The target is a membrane lipoprotein, possibly a single domain of it.

Target sequence: MQANDFVKKHILEHLIGLGLEHHTAIACADKGVEFYNRQVANARDPFKEACDYAGNIAMQRNAKFKYKSPTSKRQARQKRPQEAFKF

Starting nanobody binder, numbered sequentially along the chain: QVQLVESGGGLVRTGGSLRLSCAASGSTLSGSVVKWYRQAPGLQREWIATILIMGGVNYASSVEGRFTGSRENEETVYLYLNNLEPEDTAVYYCEVVPLDTLRAYWGQGTQVTVSS

The two are predicted to dock like this:
Amino acid sequence: MQANDFVKKHILEHLIGLGLEHHTAIACADKGVEFYNRQVANARDPFKEACDYAGNIAMQRNAKFKYKSPTSKRQARQKRPQEAFKF
Amino acid sequence: QVQLVESGGGLVRTGGSLRLSCAASGSTLSGSVVKWYRQAPGLQREWIATILIMGGVNYASSVEGRFTGSRENEETVYLYLNNLEPEDTAVYYCEVVPLDTLRAYWGQGTQVTVSS
Repeated sequence: MQANDFVKKHILEHLIGLGLEHHTAIACADKGVEFYNRQVANARDPFKEACDYAGNIAMQRNAKFKYKSPTSKRQARQKRPQEAFKF
Repeated sequence: QVQLVESGGGLVRTGGSLRLSCAASGSTLSGSVVKWYRQAPGLQREWIATILIMGGVNYASSVEGRFTGSRENEETVYLYLNNLEPEDTAVYYCEVVPLDTLRAYWGQGTQVTVSS
């Protein structure tokens, strides 16, 4: 199940990164993986769609959680503000 | 065995600045997200920032524009607190969430007190 582990880890980092408590993030990421597995082969951005599905569930469970879609691969190449990170 | 130590808290006046640090010993922060929370007396713990594995930082709206997170190296992250106000008074905690184990761990916290 390497593909499911990769998808789950990606969704988890995104949700936890937006402040979601990690037990809730695990439950929502599991739903995101289920969504990912039922997508048709030509989905345009299957990781983003799975994240958004999980994020919508997270907002339903926690009204204070403010979900934001991940940056798509195309949008990540556009002019993005320089991050303040080092490393 | 990993130990996690927050430091850099203290007493400052309104408008002041502090730099908090979160340091791991005996391990690395690679492969983990690092979250910052704060808890004021009598309130629930509030998420304020997350430093992502590749270095991006997400902020809660309550602190965006005033606080800045960064990874210093594989063992240390910082949270810069600027333009502090009395409502920022809290114990500040970092939480490390390794994405391979999902066994989160916390530091002991560092007190920030902002006077009028």

All structures and binding outcomes described here are computed predictions, and none comes from an assay.

## Variant 1

Judged against the starting design, G55A, V57T and L99T together greatly diminish predicted binding. The binder's Gly55 and Val57, in CDR2, have no stable contact with the target, whereas Leu99 in CDR3 lies against the target's helical Lys9 and Glu13. Leucine can cover the hydrocarbon stems of these charged residues, and the shorter, polar threonine may not. The variant cannot be placed reliably on the target, so this remains an inference.

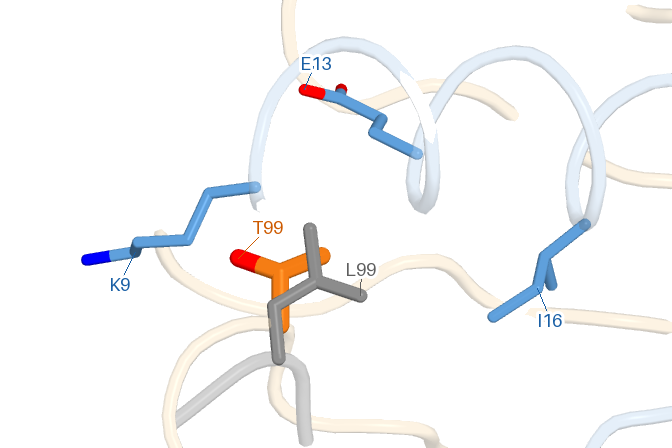
L99T is shown with the target's Lys9, Glu13 and Ile16, with the old side chain in gray, the new one in orange and target residues in blue. Throughout, dashed lines are the polar contacts of just the one model drawn; the text counts only contacts that most of the models share.

## Variant 2

With I53F and N58A in CDR2, the target is predicted to be engaged far less well than by the working design, still the starting sequence. Ile53 rests on the target's Glu13 and hydrogen-bonds to it through the binder backbone, while Asn58 hydrogen-bonds to the backbone of the target's Gly17. Alanine cannot make that side-chain bond, and phenylalanine may crowd Glu13, although no dependable binding geometry emerges.

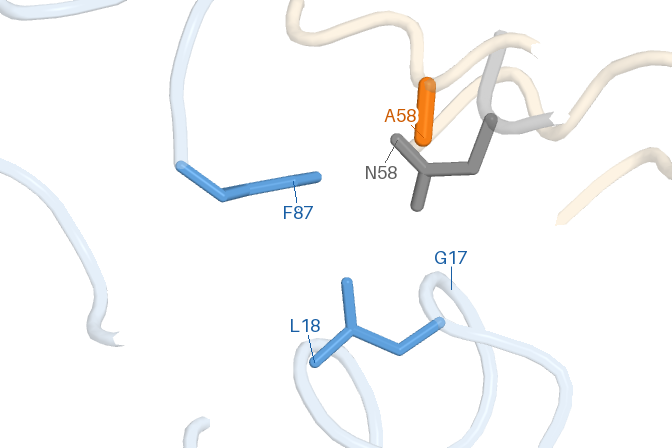
N58A is shown with the target's Gly17, Leu18 and Phe87.

## Variant 3

The predicted result of K35Q, G55M and N58Q is that binding deteriorates. Lys35 in CDR1 lies along the target's Ile16 and Gly19 and hydrogen-bonds to the backbone of Leu20 in a target loop. Glutamine is shorter and uncharged, so it may not reach. At position 58 it keeps the amide but may overshoot Gly17, while Gly55 has no lasting contact to lose. The variant's placement is uncertain.

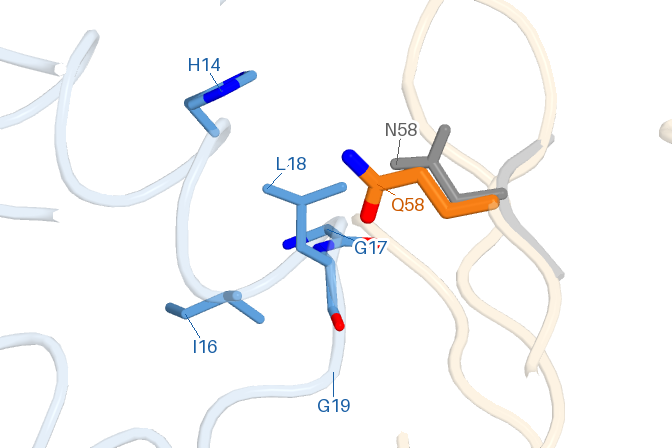
N58Q, laid onto the earlier design's pose, is shown with the target's Ile16, Gly17, Leu18 and Gly19.

## Variant 4

Relative to the working design, T50S, L52H and V57N confer much weaker predicted binding. Thr50 sits against the target's Gly17 and hydrogen-bonds to its backbone, Leu52 leans on Glu13, and Val57 makes no persistent contact. Serine keeps the hydroxyl but lacks a methyl group, and histidine replaces an aliphatic surface with a polar ring. Either could loosen the fit of CDR2, but the model settles on no reliable complex.

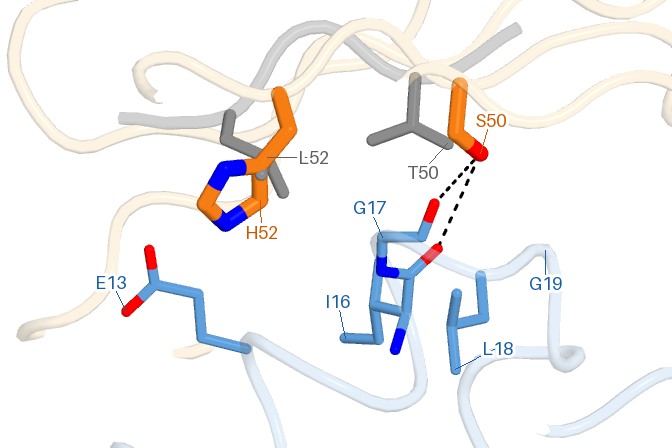
T50S and L52H are shown with the target's Glu13, Ile16 and Gly17.

## Variant 5

With L52M, G56N and L99W in place, modelled engagement of the target is far poorer than for the working design. Both leucines flank the target's Glu13, and Leu99 also meets Lys9, whereas Gly56 has no regular partner. Methionine and tryptophan are hydrophobic too, which hints that shape matters, although the loss of glycine could also strain CDR2. The new contacts cannot be assigned with confidence.

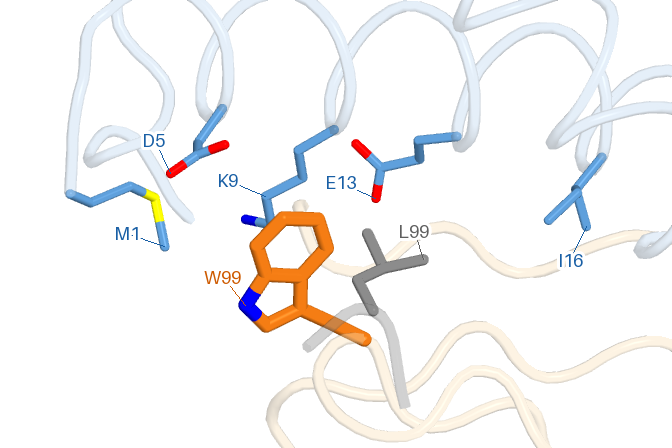
L99W is shown with the target's Asp5, Lys9, Glu13 and Ile16.

## Variant 6

For L52H with L102F, the prediction is a steep fall in binding. Leu52 normally meets the target's Glu13, and Leu102 in CDR3 touches the hydrophobic Leu12 and Ile26. No trustworthy arrangement is found for the variant. L52H also appears in variant 4, which casts some suspicion on histidine, but neither variant tests it alone.

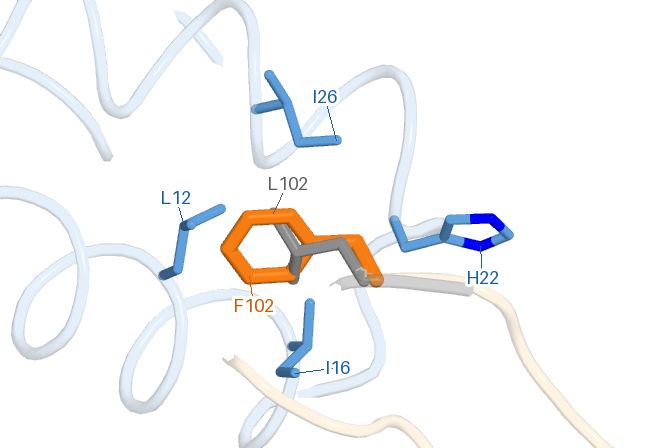
L102F is shown with the target's Leu12, Ile16, His22 and Ile26.

## Variant 7

Compared with the working design, T50R and N58D sharply reduce predicted binding. Both original residues hydrogen-bond to the backbone of the target's Gly17, which has no side chain and so allows a close approach. Arginine is probably too large there, and aspartate cannot donate a hydrogen bond as asparagine does. The variant has no well-defined position on the target to confirm either explanation.

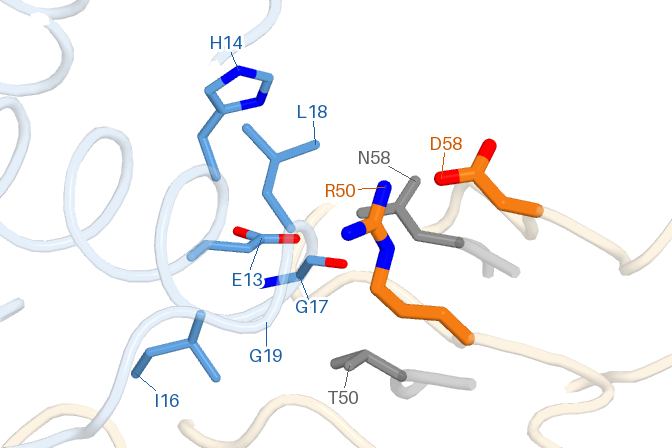
T50R and N58D are shown with the target's Glu13, Ile16, Gly17 and Leu18.

## Variant 8

With M54E and A104N, the target is predicted to be engaged far better than by the working design. In CDR3, Ala104 only grazes the target's His22, whereas the larger Asn104 rests against it. In CDR2, Met54 brushes Glu13, and Glu54 makes no stable contact.

Elsewhere, the binder's Val33 gains contact with the target's Ile16, and Lys35 and Thr50 hydrogen-bond to the Ile16 backbone, while the Ile53 side chain leaves Glu13. The binder appears to sit more snugly around Ile16, although neither edit can be credited separately. Both are carried forward.

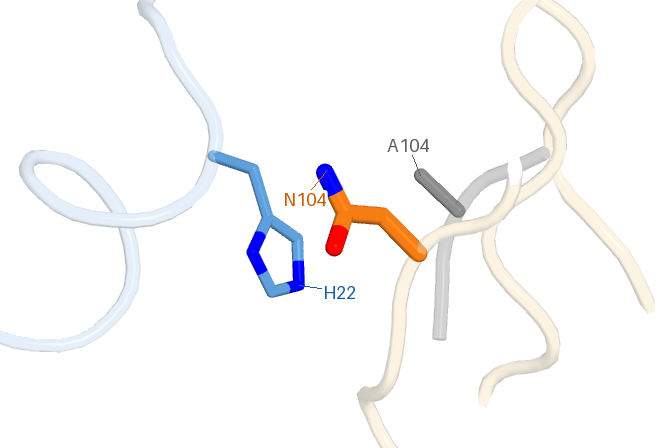
A104N is shown with the target's His22.

## Variant 9

The computed effect of V33P and N104A is a large loss of binding. Val33 in CDR1 spans the target's Glu13 and Ile16, but Pro33 keeps only Ile16. Ala104 still touches His22. The binder's Ile53 regains side-chain contact with Glu13, yet Lys35 loses its bond to the Ile16 backbone, Val97 leaves Ile16, and Leu102 leaves Lys8. Proline may distort the binder backbone, but the reversion at position 104 could also contribute.

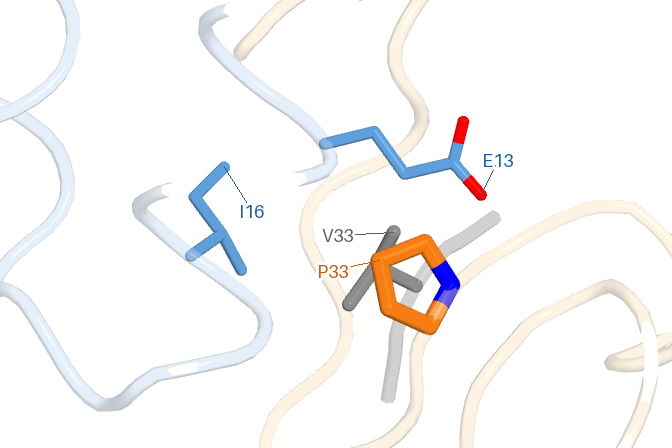
V33P is shown with the target's Glu13 and Ile16.

## Variant 10

Judged against the working design, L52P and R103G confer greatly diminished predicted binding. Here Leu52 only skims the target's Glu13 and Gly17, and Arg103 in CDR3 only skims His22, so lost contacts explain little. The variant cannot be positioned reliably. Proline restricts the backbone and glycine loosens it, so altered loop shapes are a plausible cause.

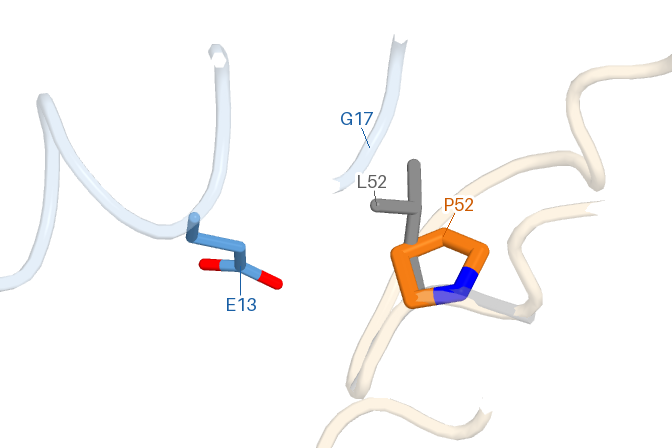
L52P, laid onto the earlier design's pose, is shown with the target's Glu13 and Gly17.

## Variant 11

With I53V and P98S in place, predicted engagement is better than for the working design. Val53 keeps the backbone hydrogen bond to the target's Glu13 and adds side-chain contact, suggesting that the smaller branched residue fits well. Neither proline nor serine at position 98 contacts the target consistently, but CDR3 appears to shift. The binder's Leu99 reaches Leu12 and Asp100 forms a salt bridge with Lys9, while Leu102 leaves Lys8 and Leu12. Both edits are kept, with their contributions unresolved.

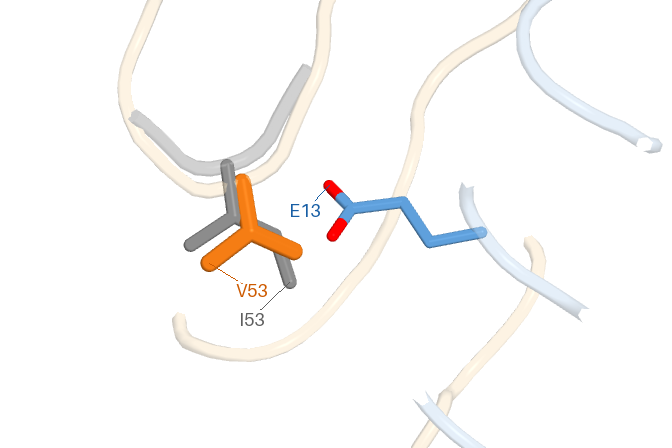
I53V is shown with the target's Glu13.

## Variant 12

For L52G and R103Q, binding is predicted to deteriorate. Leu52 lies against the target's Glu13 in the working design, and Gly52 retains only a faint contact. Position 103 is marginal to His22 as either arginine or glutamine. Removal of the leucine side chain is therefore the likelier cause, although it is not isolated.

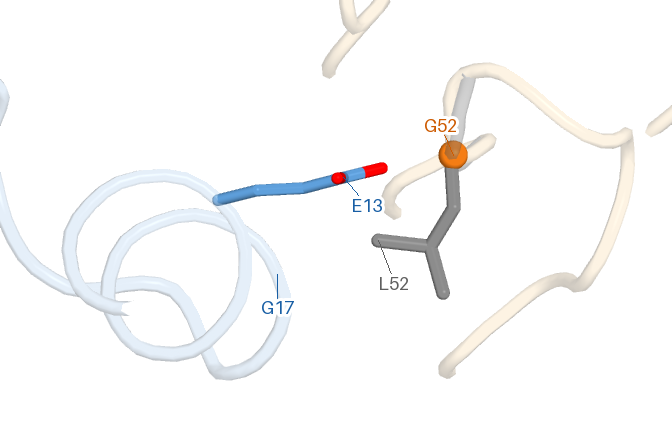
L52G is shown with the target's Glu13 and Gly17.

## Variant 13

Relative to the working design, V97G and N104V confer far weaker predicted binding. Val97 in CDR3 bridges the target's Ile16 and His22, and Asn104 also lies against His22. Glycine would leave a gap in this packing, and valine at position 104 substitutes a branched, nonpolar group beside the histidine. No credible complex is obtained to distinguish these effects.

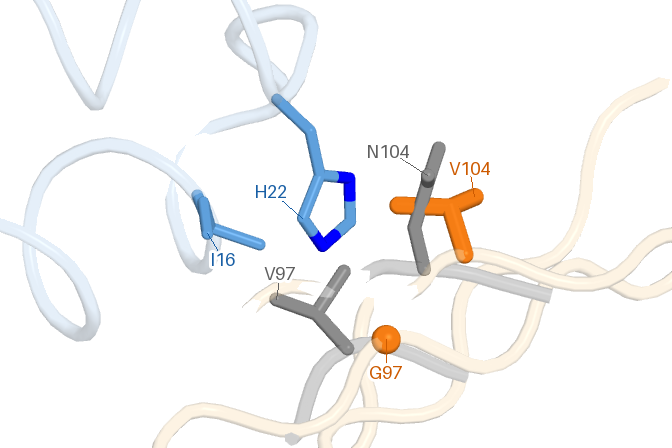
V97G and N104V are shown with the target's Ile16 and His22.

## Variant 14

With T28S, V57T and L102F, the target is predicted to be engaged better than by the working design. Positions 28 in CDR1 and 57 in CDR2 have no lasting target contact before or after. Leu102 contributes a backbone hydrogen bond to the target's His22. Phe102 keeps it and spreads across Asp5, Lys8, Lys9, Leu12 and Ile26, where an aromatic ring suits the aliphatic residues and lysine stems. This plausibly outweighs the loss of the salt bridge from the binder's Asp100 to Lys9.

All three edits are carried forward. L102F and V57T also occur in variants 6 and 1, respectively, so those predicted losses probably reflect their companion edits or the earlier background.

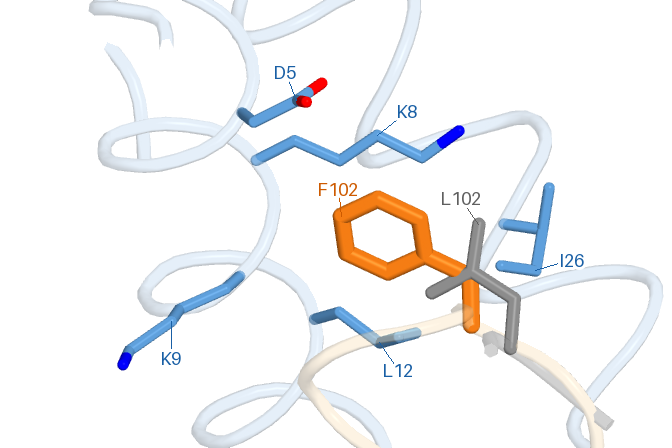
L102F is shown with the target's Asp5, Lys8, Lys9, Leu12 and Ile26.

## Variant 15

The modelled outcome of V97Y and F102E is that binding deteriorates severely. Tyrosine may be too bulky for the space Val97 fills between the target's Ile16 and His22. Glutamate could pair with Lys8 or Lys9, but it would replace the Phe102 ring with a charge beside Leu12, Ile26 and the acidic Asp5. The variant's binding mode is undetermined.

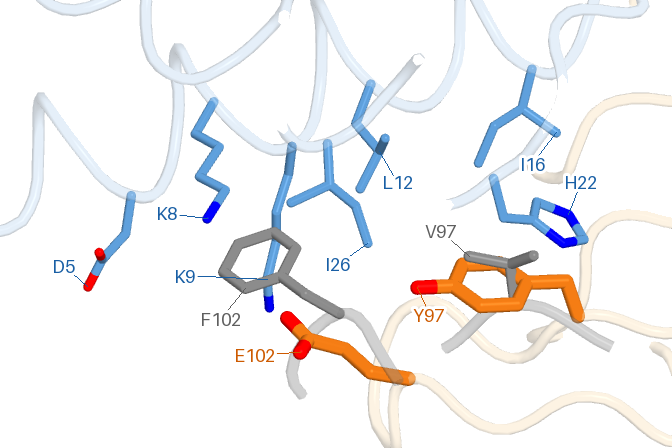
F102E and V97Y are shown with the target's Leu12, Ile16, His22 and Ile26.

## Variant 16

Compared with the working design, L99E and F102L greatly diminish predicted binding, and no reliable placement results. Leu99 covers the target's Lys9, Leu12 and Glu13, so glutamate would face both a hydrophobic residue and a like charge. Leu102 probably gives up some of the ring's broad contact, but earlier working designs accommodate it, making L99E the stronger suspect.

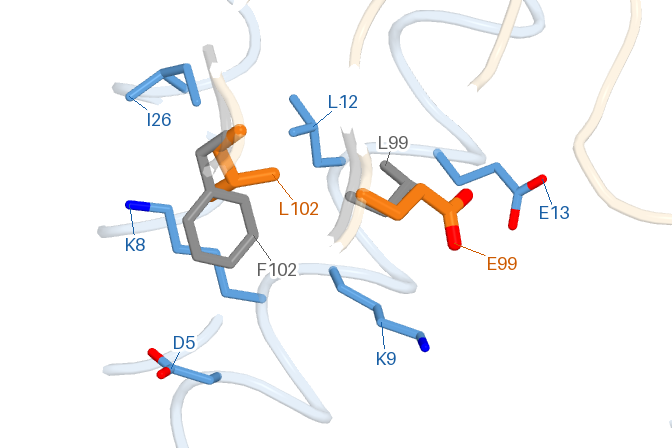
F102L and L99E, laid onto the earlier design's pose, are shown with the target's Lys9, Leu12, Glu13 and Ile26.

## Final design

The best design is variant 14, which carries T28S, I53V, M54E, V57T, P98S, L102F and A104N. It is predicted to bind far better than the starting design, and its interface is modelled with confidence.

Final sequence: QVQLVESGGGLVRTGGSLRLSCAASGSSLSGSVVKWYRQAPGLQREWIATILVEGGTNYASSVEGRFTGSRENEETVYLYLNNLEPEDTAVYYCEVVSLDTFRNYWGQGTQVTVSS

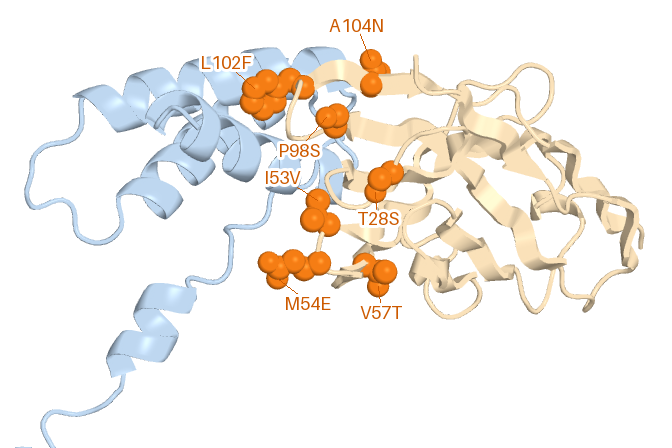
The final complex is shown with the target in pale blue, the binder in pale orange and side chains that differ from the start as orange spheres.

The predictions favor hydrophobic side chains of fitted size along the target's helical surface. On the binder, these are Val33 against Glu13 and Ile16, Leu52 and Val53 against Glu13, Val97 between Ile16 and His22, and Leu99 across Lys9, Leu12 and Glu13. Position 102 has room for an aromatic ring over Leu12, Ile26 and the neighboring lysines, and framework Trp47 covers Leu18 and Gly19.

The favored polar contacts largely involve backbone atoms. The binder's Lys35 bonds to the backbone of Ile16 and Leu20, Thr50 to that of Ile16 and Gly17, and Asn58 to that of Gly17. The binder's own backbone bonds to Glu13 from position 53 and to His22 from position 102, with Asn104 also resting on His22.

Because edits are only tested in combination, the cautions are tentative. The predictions disfavor replacing the hydrogen-bonding residues at 35, 50 and 58, proline at 33 or 52, glycine at 52 or 97, a large ring at 53, 97 or 99, and glutamate at 99 or 102. Although several of the target's interface residues are charged, the models favor covering their hydrocarbon portions over introducing charges against them.